User: The target is an HNH nuclease domain-containing protein from Streptomyces.

Target sequence: MRKLGLEGEIERLDPQEIYERDAWVCQICRSPVDRRRVWPDMWSPTLDHKIPLTAGGEHTRENVQLSHWLCNLHKGDRFLIES

Starting antibody Fv, with heavy (HC) and light (LC) chains each numbered sequentially: VH: QVQLPESGPRLVKPSETLSLTCSVSGESISKEYRVWTWIRQHPGKGLEWIGNITADEIITYSPSLKTRLTISIDTSKNQFYLRLNSATAADTAVYYCARRRLLRYPSGGKGMAMDVWGQGTTVTVSS VL: DIVMTQSPLSLPVTPGEPASISCRSSQSLGEGTNIYPLDWYLQKPGQSPQLLIYLASKRFSGVPDRFSGSGSGTYFTLKISRVEAEDVGVYYCMQGADTPHTFGQGTKVEIK

Backbone model:
Amino acid sequence: MRKLGLEGEIERLDPQEIYERDAWVCQICRSPVDRRRVWPDMWSPTLDHKIPLTAGGEHTRENVQLSHWLCNLHKGDRFLIES
Amino acid sequence: QVQLPESGPRLVKPSETLSLTCSVSGESISKEYRVWTWIRQHPGKGLEWIGNITADEIITYSPSLKTRLTISIDTSKNQFYLRLNSATAADTAVYYCARRRLLRYPSGGKGMAMDVWGQGTTVTVSS
Amino acid sequence: DIVMTQSPLSLPVTPGEPASISCRSSQSLGEGTNIYPLDWYLQKPGQSPQLLIYLASKRFSGVPDRFSGSGSGTYFTLKISRVEAEDVGVYYCMQGADTPHTFGQGTKVEIK
């Protein structure tokens, strides 16, 4: 599991807890995420920041969600206002 | 400028191990979002993906080769390696290493592709 | 394994004219999305492959805008709007959606 968050002032999140909260469904494309896929597989699970860190978002439970890695990459640093 | 020269013996006897080195120059092999890849091309034929490795040693092998195949990395030497045991004439090919990395496109999204390839090294498996 | 099939396998062209190469996959590359990890590579004579297009339609930096990619699902196209002499070589599509990653057979583009 790759760590992407900031450290120090933000609670360290367990990615597995977020994946299970989101019922193993990509919150960007709404398709299932196969839990057995691992990075660097393009379709592996990752934590997506709803408000990107570059736009002032924080690494918190409320600002992270499960996505496919490629869905996250395609989104980039823009907001998913409408998805 | 990143370059990926391949090196190793150019002639391998049947049943012996085919062993190649890819030397990464121009950046650290440990740079994030890099997937170090081996590709081969048989004489007069197309390209075949062999496998890949990351700096934290996540390895994926082609299923057709995996029983004979070892890919490894040495971050202190900035190199990654290919070993293919029990070589046969069917393993004769040009072997390439390639870097698959994050690429950013103008609309702000990203993808992954093999943006740098080595020059290729011909390995012949023959008595 | 995902089988990638290119057409045509040989494409003689006159400089200045357009060219089109197709690539079909044995299954959708999108995993239920509209994002396709489909690359195009060019191998010029005596050279290593070089990246042209990724994600089906994204032009790699430094690639001339006469090259364009399109497609979705299982059918993808590379177009060259006006072929130049430097464009000769073998073009390969590759899917990065699943392992083993697989290439098409190649399309040899030659000046006639």

Model: All structures and effects discussed here come from prediction, and no binding has been measured.

User: What does LC Thr33→Val do in CDR-L1?

Model: Predicted binding is essentially unchanged. Threonine packs against target Cys29 and Trp43, while the similarly sized valine keeps Cys29 and trades Trp43 for Cys71, suggesting that the hydroxyl is dispensable. LC Glu31 swaps its salt bridge with target Arg37 for a backbone hydrogen bond to Ser31. The starting design remains the template.

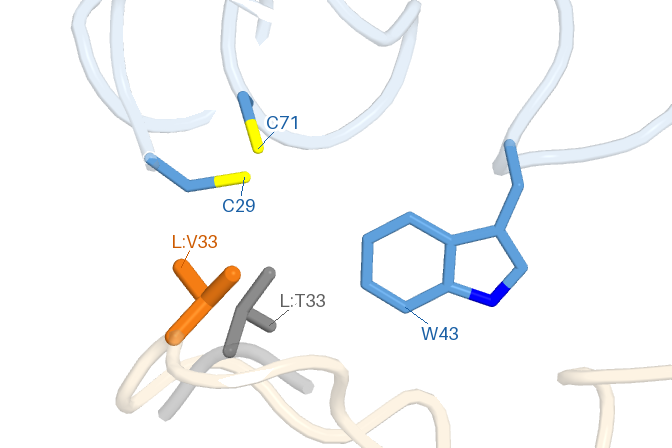
LC Thr33→Val beside target Cys29, Trp43 and Cys71, with the old side chain gray, the new one orange and target residues blue. These views use one predicted model apiece and draw its polar contacts as dashes; a bond that most other predictions lack is treated as absent in the text.

User: What about HC Lys110→Ser + LC Gly32→Gln + LC Thr33→Leu?

Model: This candidate also comes out about level. In CDR-H3, Ser110 preserves lysine's packing and backbone hydrogen bond with target Leu73. Gln32 adds packing on target Cys29 and a hydrogen bond to Ser31, and Leu33 exchanges Trp43 for Cys71 and His74. Losses elsewhere may offset these gains, including LC Glu31's contacts with target Arg37 and Trp43.

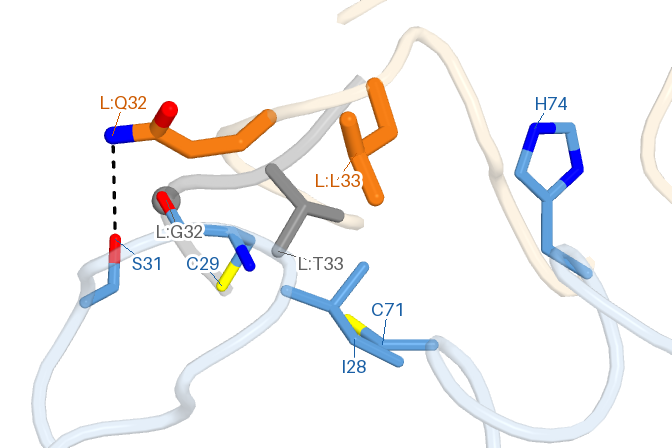
LC Thr33→Leu + LC Gly32→Gln near target Cys29, Ser31, Cys71 and His74, with the old binder laid onto the new pose.

User: And LC Ile35→Gln, farther along CDR-L1?

Model: It is predicted to destabilize the complex severely. Isoleucine lies against target Leu70, Cys71 and His74 on a helix, and with glutamine no reliable binding arrangement emerges. A polar amide is probably a poor substitute for a branched hydrocarbon on this largely nonpolar patch.

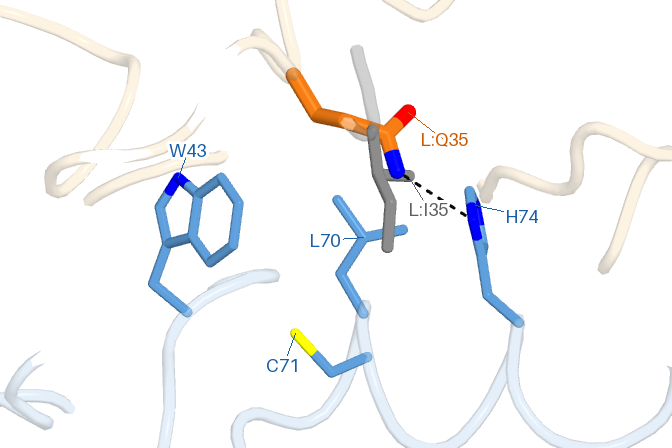
LC Ile35→Gln with target Trp43, Leu70, Cys71 and His74.

User: How does HC Tyr33→Trp + HC Gly108→Ser + HC Met112→Tyr fare?

Model: It is a poorer predicted binder. Trp33 in CDR-H1 keeps tyrosine's contact with target Trp69 and adds Trp39. In CDR-H3, Tyr112 packs on target Met42 and Trp69 as methionine does, and position 108 goes from grazing Gly76 and Asp77 to grazing Arg78. These contacts do not explain the decline, and no single mutation can be blamed.

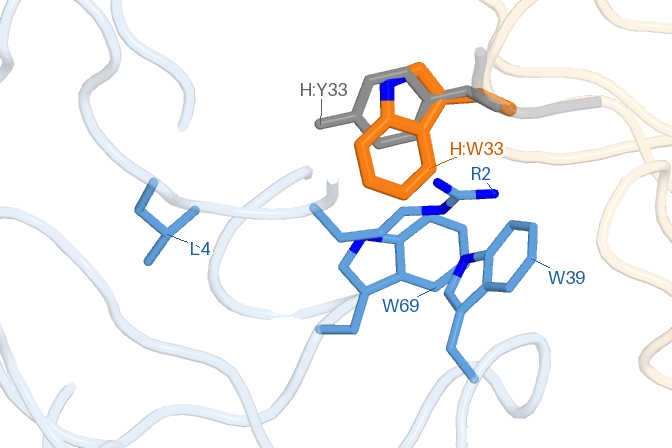
HC Tyr33→Trp near target Trp39 and Trp69.

User: What happens with HC Thr54→Lys in CDR-H2?

Model: The candidate is a far poorer predicted binder, with no dependable placement on the target. Threonine rests on target Trp39 and Pro40, and a long, charged side chain likely fits badly against those rings.

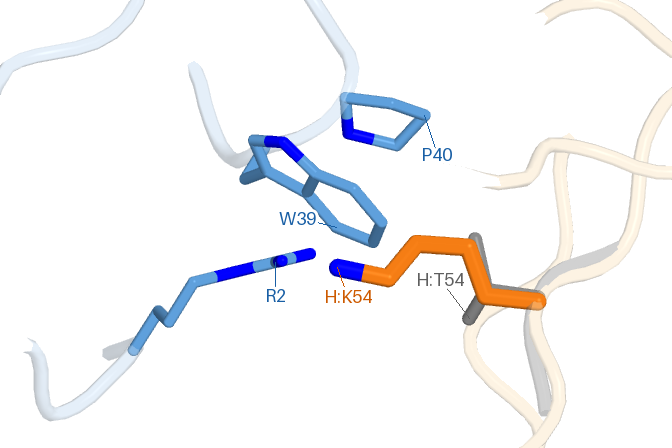
HC Thr54→Lys near target Arg2, Trp39 and Pro40, with the variant laid onto the earlier design's pose.

User: What of HC Tyr33→Trp + HC Val35→Ala + HC Asp56→Arg?

Model: Together they are predicted to destabilize the complex greatly, leaving its geometry uncertain. In the template, Tyr33 meets target Trp69, Val35 meets Pro40, and Asp56 only brushes Trp39. Shrinking the valine could remove useful packing, but the larger ring and the charge reversal may also contribute.

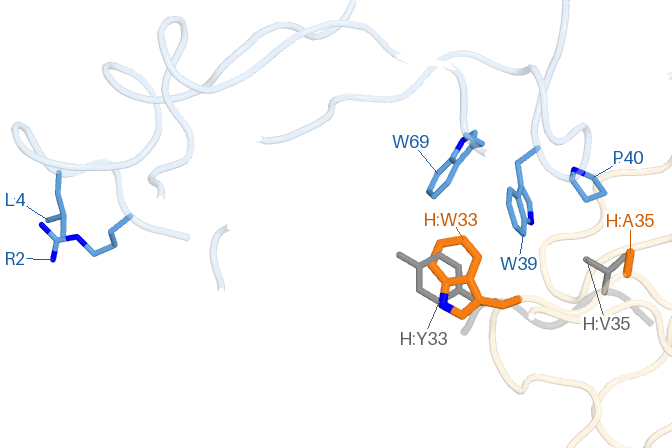
HC Tyr33→Trp + HC Val35→Ala around target Trp39, Pro40 and Trp69.

User: How about LC Ala97→Asp in CDR-L3?

Model: This mutation is predicted to stabilize the complex. Alanine offers only a backbone hydrogen bond to target Trp43. Aspartate bonds to Trp43 through its side chain, while its backbone bonds to target Arg37. A short carboxylate is a good acceptor for the indole NH, so engaging both residues plausibly explains the gain. This candidate becomes the template.

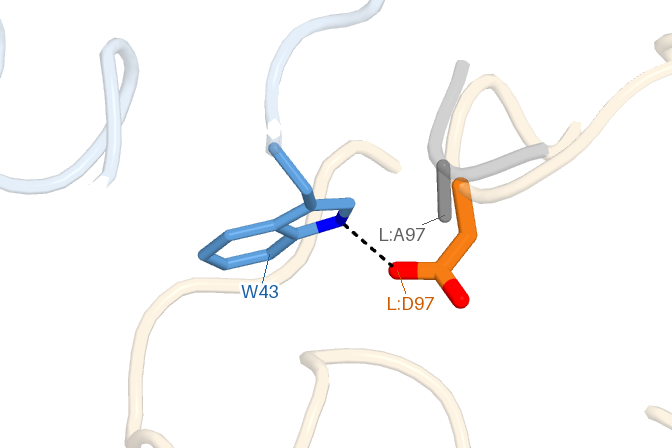
LC Ala97→Asp beside target Trp43.

User: From there, what does HC Asp56→Phe + HC Ile58→Arg + LC Gly96→Ser do?

Model: It makes little predicted difference, so the template stands. In CDR-H2, Arg58 replaces isoleucine's packing on target Trp39 with a hydrogen bond to that residue's backbone, perhaps an even trade. Phe56 loses aspartate's faint touch on Trp39, and LC Ser96, like glycine, scarcely reaches target Met42.

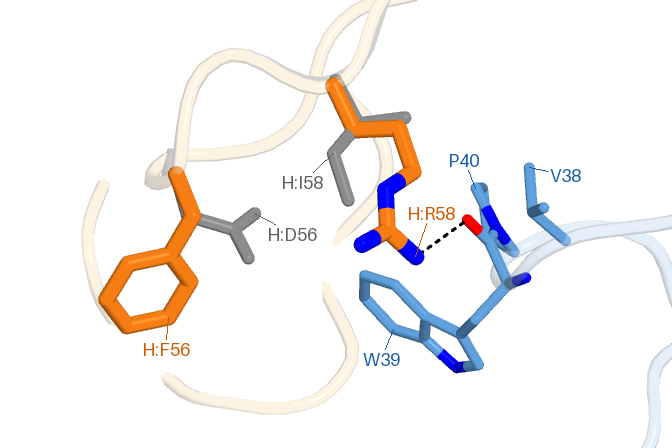
HC Ile58→Arg + HC Asp56→Phe near target Val38, Trp39 and Pro40.

User: And HC Ile58→Gly + HC Gly109→Arg + LC Ile35→Val?

Model: The result is a much poorer predicted binder. Gly58 gives up the packing on target Trp39, and Val35 keeps His74 but trades Leu70 and Cys71 for Trp43. Arg109 makes only glancing contact, much like glycine. HC Tyr105 and Lys110 also lose their hydrogen bonds to target His74 and Leu73, respectively, though Lys110 picks up His74. Trimming two hydrophobic side chains may be costly, but neither is tested alone.

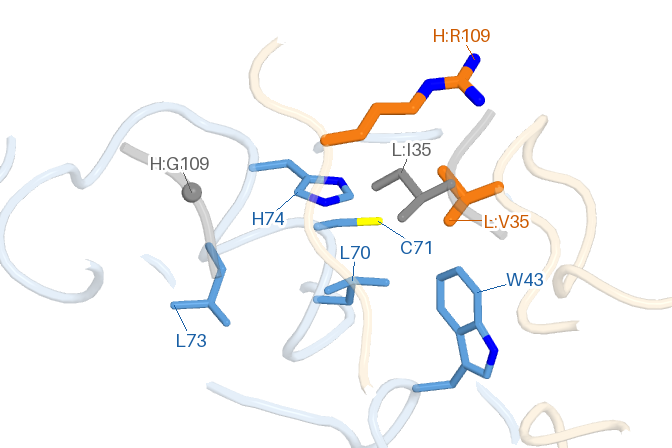
LC Ile35→Val + HC Gly109→Arg near target Trp43, Leu70, Cys71, Leu73 and His74.

User: What comes of HC Asn52→Pro + HC Tyr105→His + LC Asp97→Trp?

Model: A large destabilization is predicted, and the binder shifts position. Trp97 packs on target Arg37 and Trp43 and retains the backbone bond to Arg37, but loses aspartate's bond to Trp43. His105 drops tyrosine's hydrogen bond to target His74, and Pro52 loses asparagine's marginal contact with Pro40. The missing polar contacts may matter, as may proline's constraint on the CDR-H2 backbone.

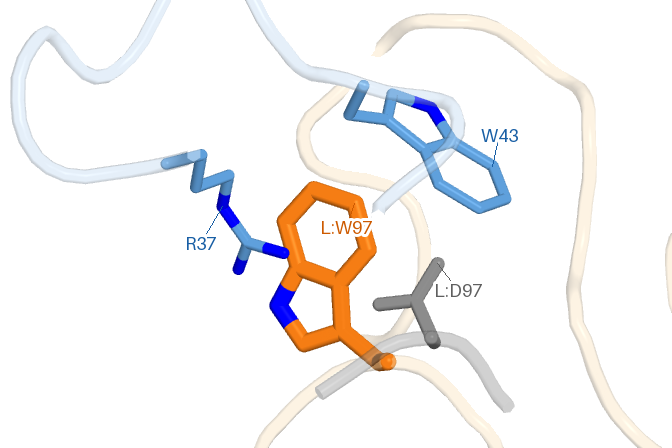
LC Asp97→Trp beside target Arg37 and Trp43.

User: What does LC Glu31→His do in CDR-L1?

Model: The predicted stability stays about the same. Histidine gives up glutamate's salt bridge with target Arg37, keeps the packing on Trp43 and adds a hydrogen bond to it. LC Asp97 also loses its backbone bond to Arg37. This salt bridge appears replaceable.

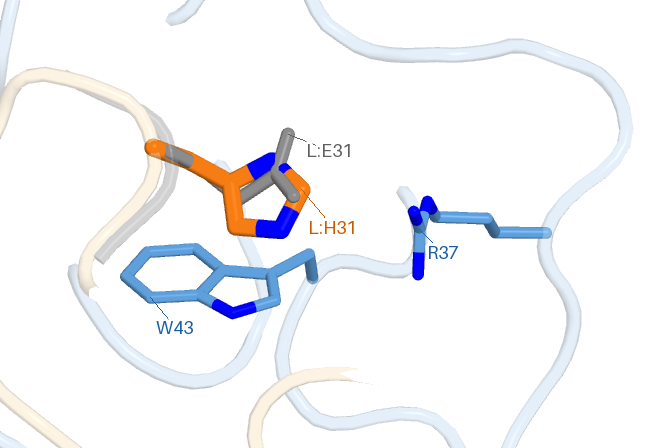
LC Glu31→His with target Arg37 and Trp43.

User: And LC Thr33→Lys?

Model: Lysine gives a poorer predicted binder. It still packs on target Cys29 and Trp43 and even adds a hydrogen bond to Ser31. However, HC Ile58 loses target Trp39, LC Leu55 loses Leu70, and LC Asp97 loses its bond to Arg37, despite some new packing elsewhere. Since valine and leucine are tolerated here, lysine's charge or reach may be the difficulty.

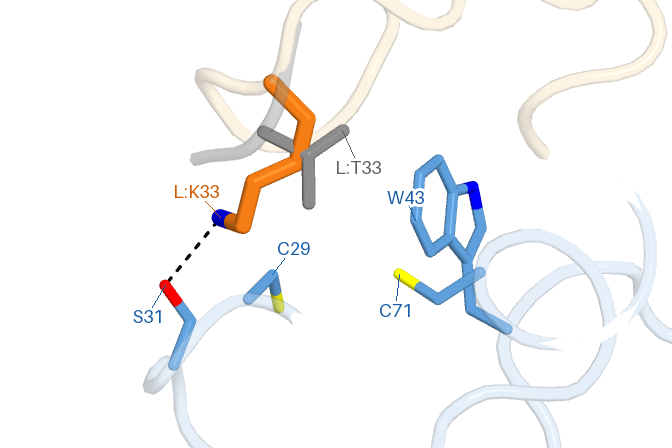
LC Thr33→Lys among target Cys29, Ser31, Trp43 and Cys71.

User: How does LC Leu55→Asn in CDR-L2 turn out?

Model: It is predicted to destabilize the complex. Leucine packs against target Leu70, whereas asparagine makes no lasting contact. The binder shifts, HC Tyr105 loses its bond to target His74, and HC Lys110 moves its backbone bond from Leu73 to His74. The pairing of leucines probably helps seat the antibody on the helix.

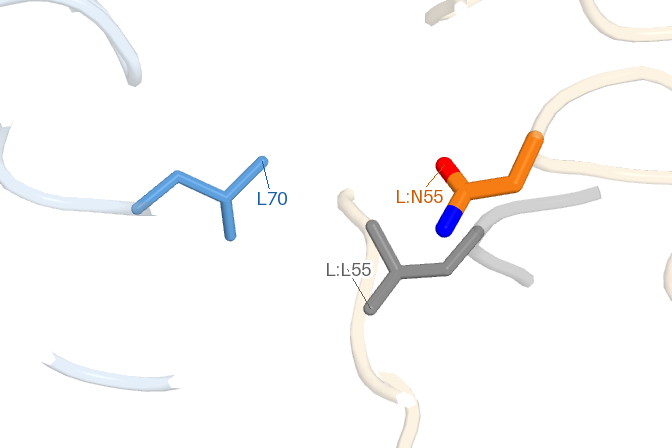
LC Leu55→Asn beside target Leu70.

User: What about HC Thr54→Asp?

Model: This is also a poorer predicted binder. Aspartate hydrogen bonds to target Trp39 but sacrifices threonine's packing on Trp39 and Pro40, and the CDR-H3 bonds to the helix rearrange again. With lysine also unfavorable, the site seems to prefer a compact, uncharged residue.

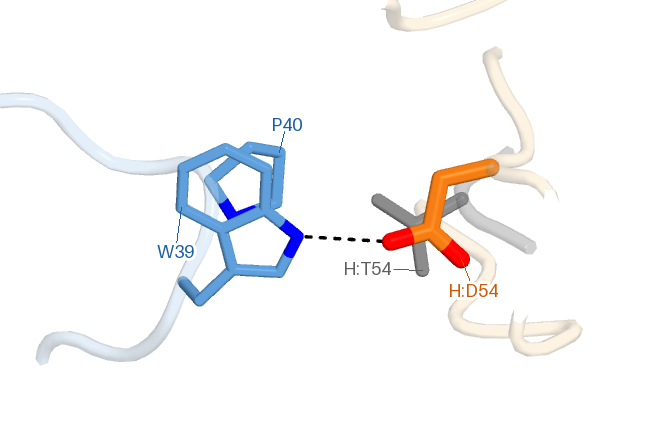
HC Thr54→Asp near target Trp39 and Pro40.

User: What is the effect of LC Leu38→Ile in CDR-L1?

Model: No appreciable change is predicted. Neither side chain makes a steady contact with the target, consistent with a conservative swap having little effect.

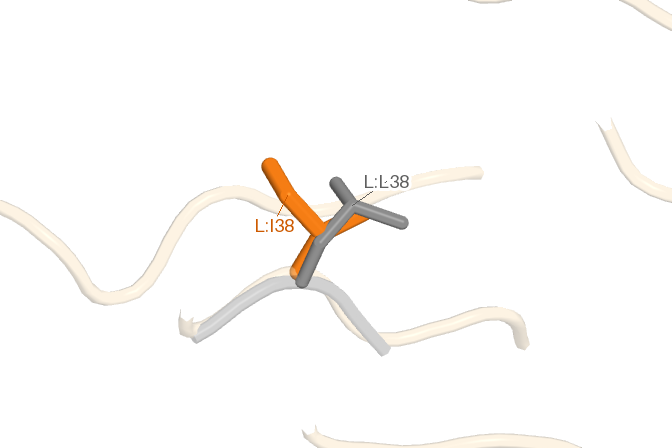
LC Leu38→Ile, with no target residue close enough to be drawn.

User: And HC Ile59→Thr + LC Glu31→His + LC Gly32→Phe?

Model: The candidate is predicted to bind about as well as the template. His31 again retains target Trp43 without the Arg37 salt bridge, this time with no added hydrogen bond. Phe32 loses glycine's light touch on target Ser31, and HC position 59 has no steady contact either way. These positions seem fairly tolerant.

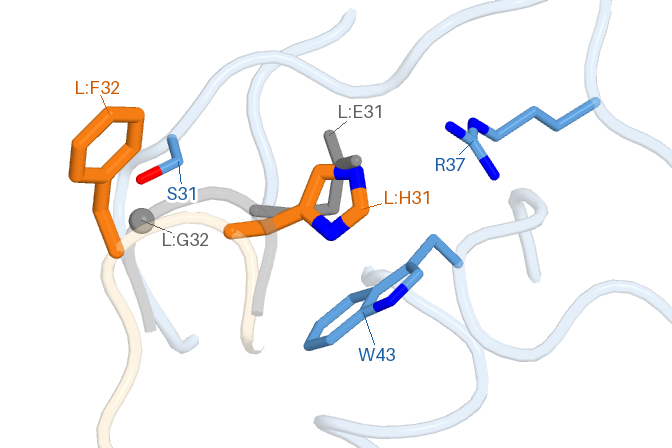
LC Glu31→His + LC Gly32→Phe near target Ser31, Arg37 and Trp43.

User: What does HC Tyr33→Val + HC Val35→Asn + HC Arg100→Ile do?

Model: It is predicted to destabilize the complex sharply, and no trustworthy structure results. In the current template, Tyr33 spans target Trp39 and Trp69, Val35 packs on Pro40, and Arg100 in CDR-H3 just grazes Met42. Removing an aromatic ring and making its neighbor polar could undo this hydrophobic cluster, although the three effects cannot be separated.

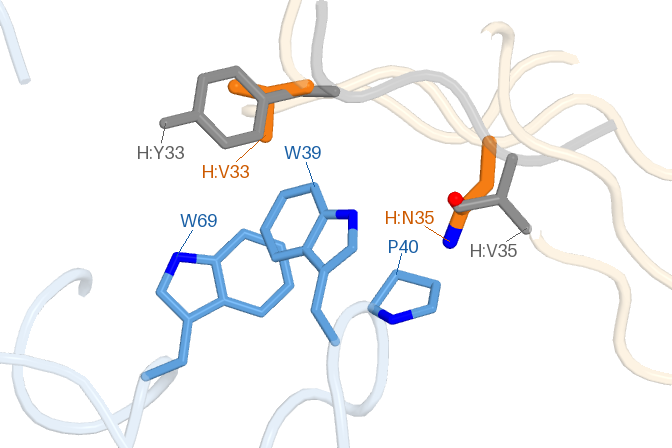
HC Tyr33→Val + HC Val35→Asn around target Trp39, Pro40 and Trp69.

User: How about HC Ala55→Asp + LC Asn34→Gly + LC Gly96→Phe?

Model: This is a better predicted binder and becomes the template. Phe96 in CDR-L3 packs on target Met42, which glycine hardly reaches, while the other two positions lack steady contacts before and after. HC Met112 moves from target Trp69 to Trp39, HC Thr54 loses Trp39, LC Gly32 gains a backbone bond to Ser31, and LC Glu31 loses its salt bridge. An aromatic ring against methionine is a plausible source of the gain, but the other mutations could help by shaping their loops.

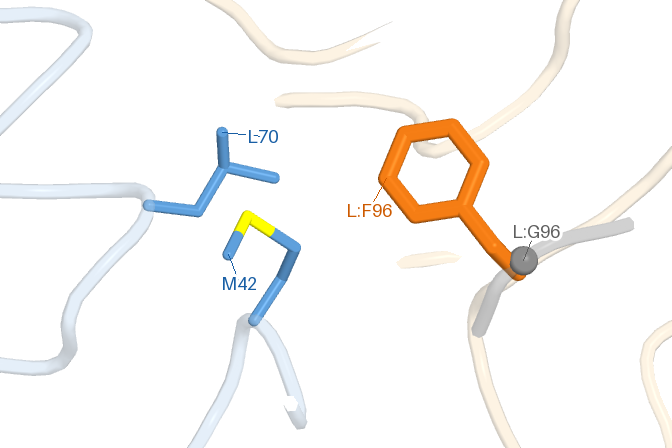
LC Gly96→Phe near target Met42 and Leu70.

User: Which design is best overall, and what does this target want from a binder?

Model: The best carries LC Ala97→Asp + HC Ala55→Asp + LC Asn34→Gly + LC Gly96→Phe. It is a far better predicted binder than the starting design, with a confidently modelled interface.

Final sequence: VH: QVQLPESGPRLVKPSETLSLTCSVSGESISKEYRVWTWIRQHPGKGLEWIGNITDDEIITYSPSLKTRLTISIDTSKNQFYLRLNSATAADTAVYYCARRRLLRYPSGGKGMAMDVWGQGTTVTVSS VL: DIVMTQSPLSLPVTPGEPASISCRSSQSLGEGTGIYPLDWYLQKPGQSPQLLIYLASKRFSGVPDRFSGSGSGTYFTLKISRVEAEDVGVYYCMQFDDTPHTFGQGTKVEIK

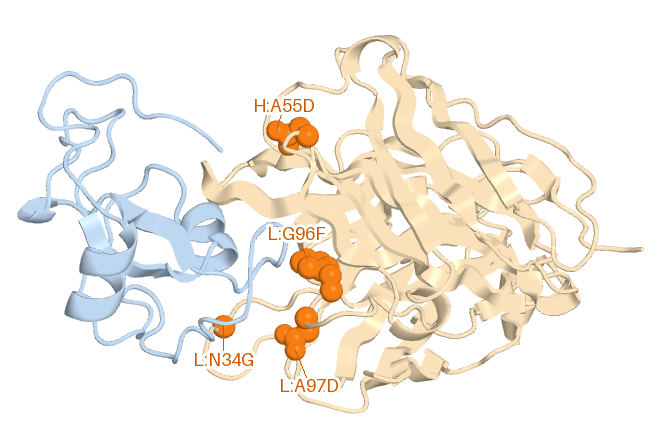
The whole final complex, with the target pale blue, the binder pale orange and side chains that differ from the start as orange spheres.

The predictions favor close hydrophobic packing on two target surfaces. On the loop from Trp39 to Trp43, that means compact, uncharged HC Thr54 and Val35 at Pro40, HC Met112 and probably aromatic LC Phe96 at Met42, and HC Tyr33 reaching from Trp39 to the helical Trp69. On the helix, it means branched, nonpolar LC Ile35 and Leu55 at Leu70, with HC Leu102 at Leu73.

The clearest polar gain comes from LC Asp97, bonding to target Trp43 and Arg37. The final model also has a salt bridge from LC Asp98 to Arg37, and hydrogen bonds from HC Tyr105 to His74 and from the HC Lys110 backbone to Leu73. LC positions 31 and 32 tolerate variety, and LC 33 accepts uncharged threonine, valine or leucine.

The predictions argue against polar amides at LC 35 and 55, lysine at LC 33, and either charge at HC 54. They also suggest caution at HC 33 and 35, where every combination tried fares worse, and against counting on a new hydrogen bond to make up for lost packing.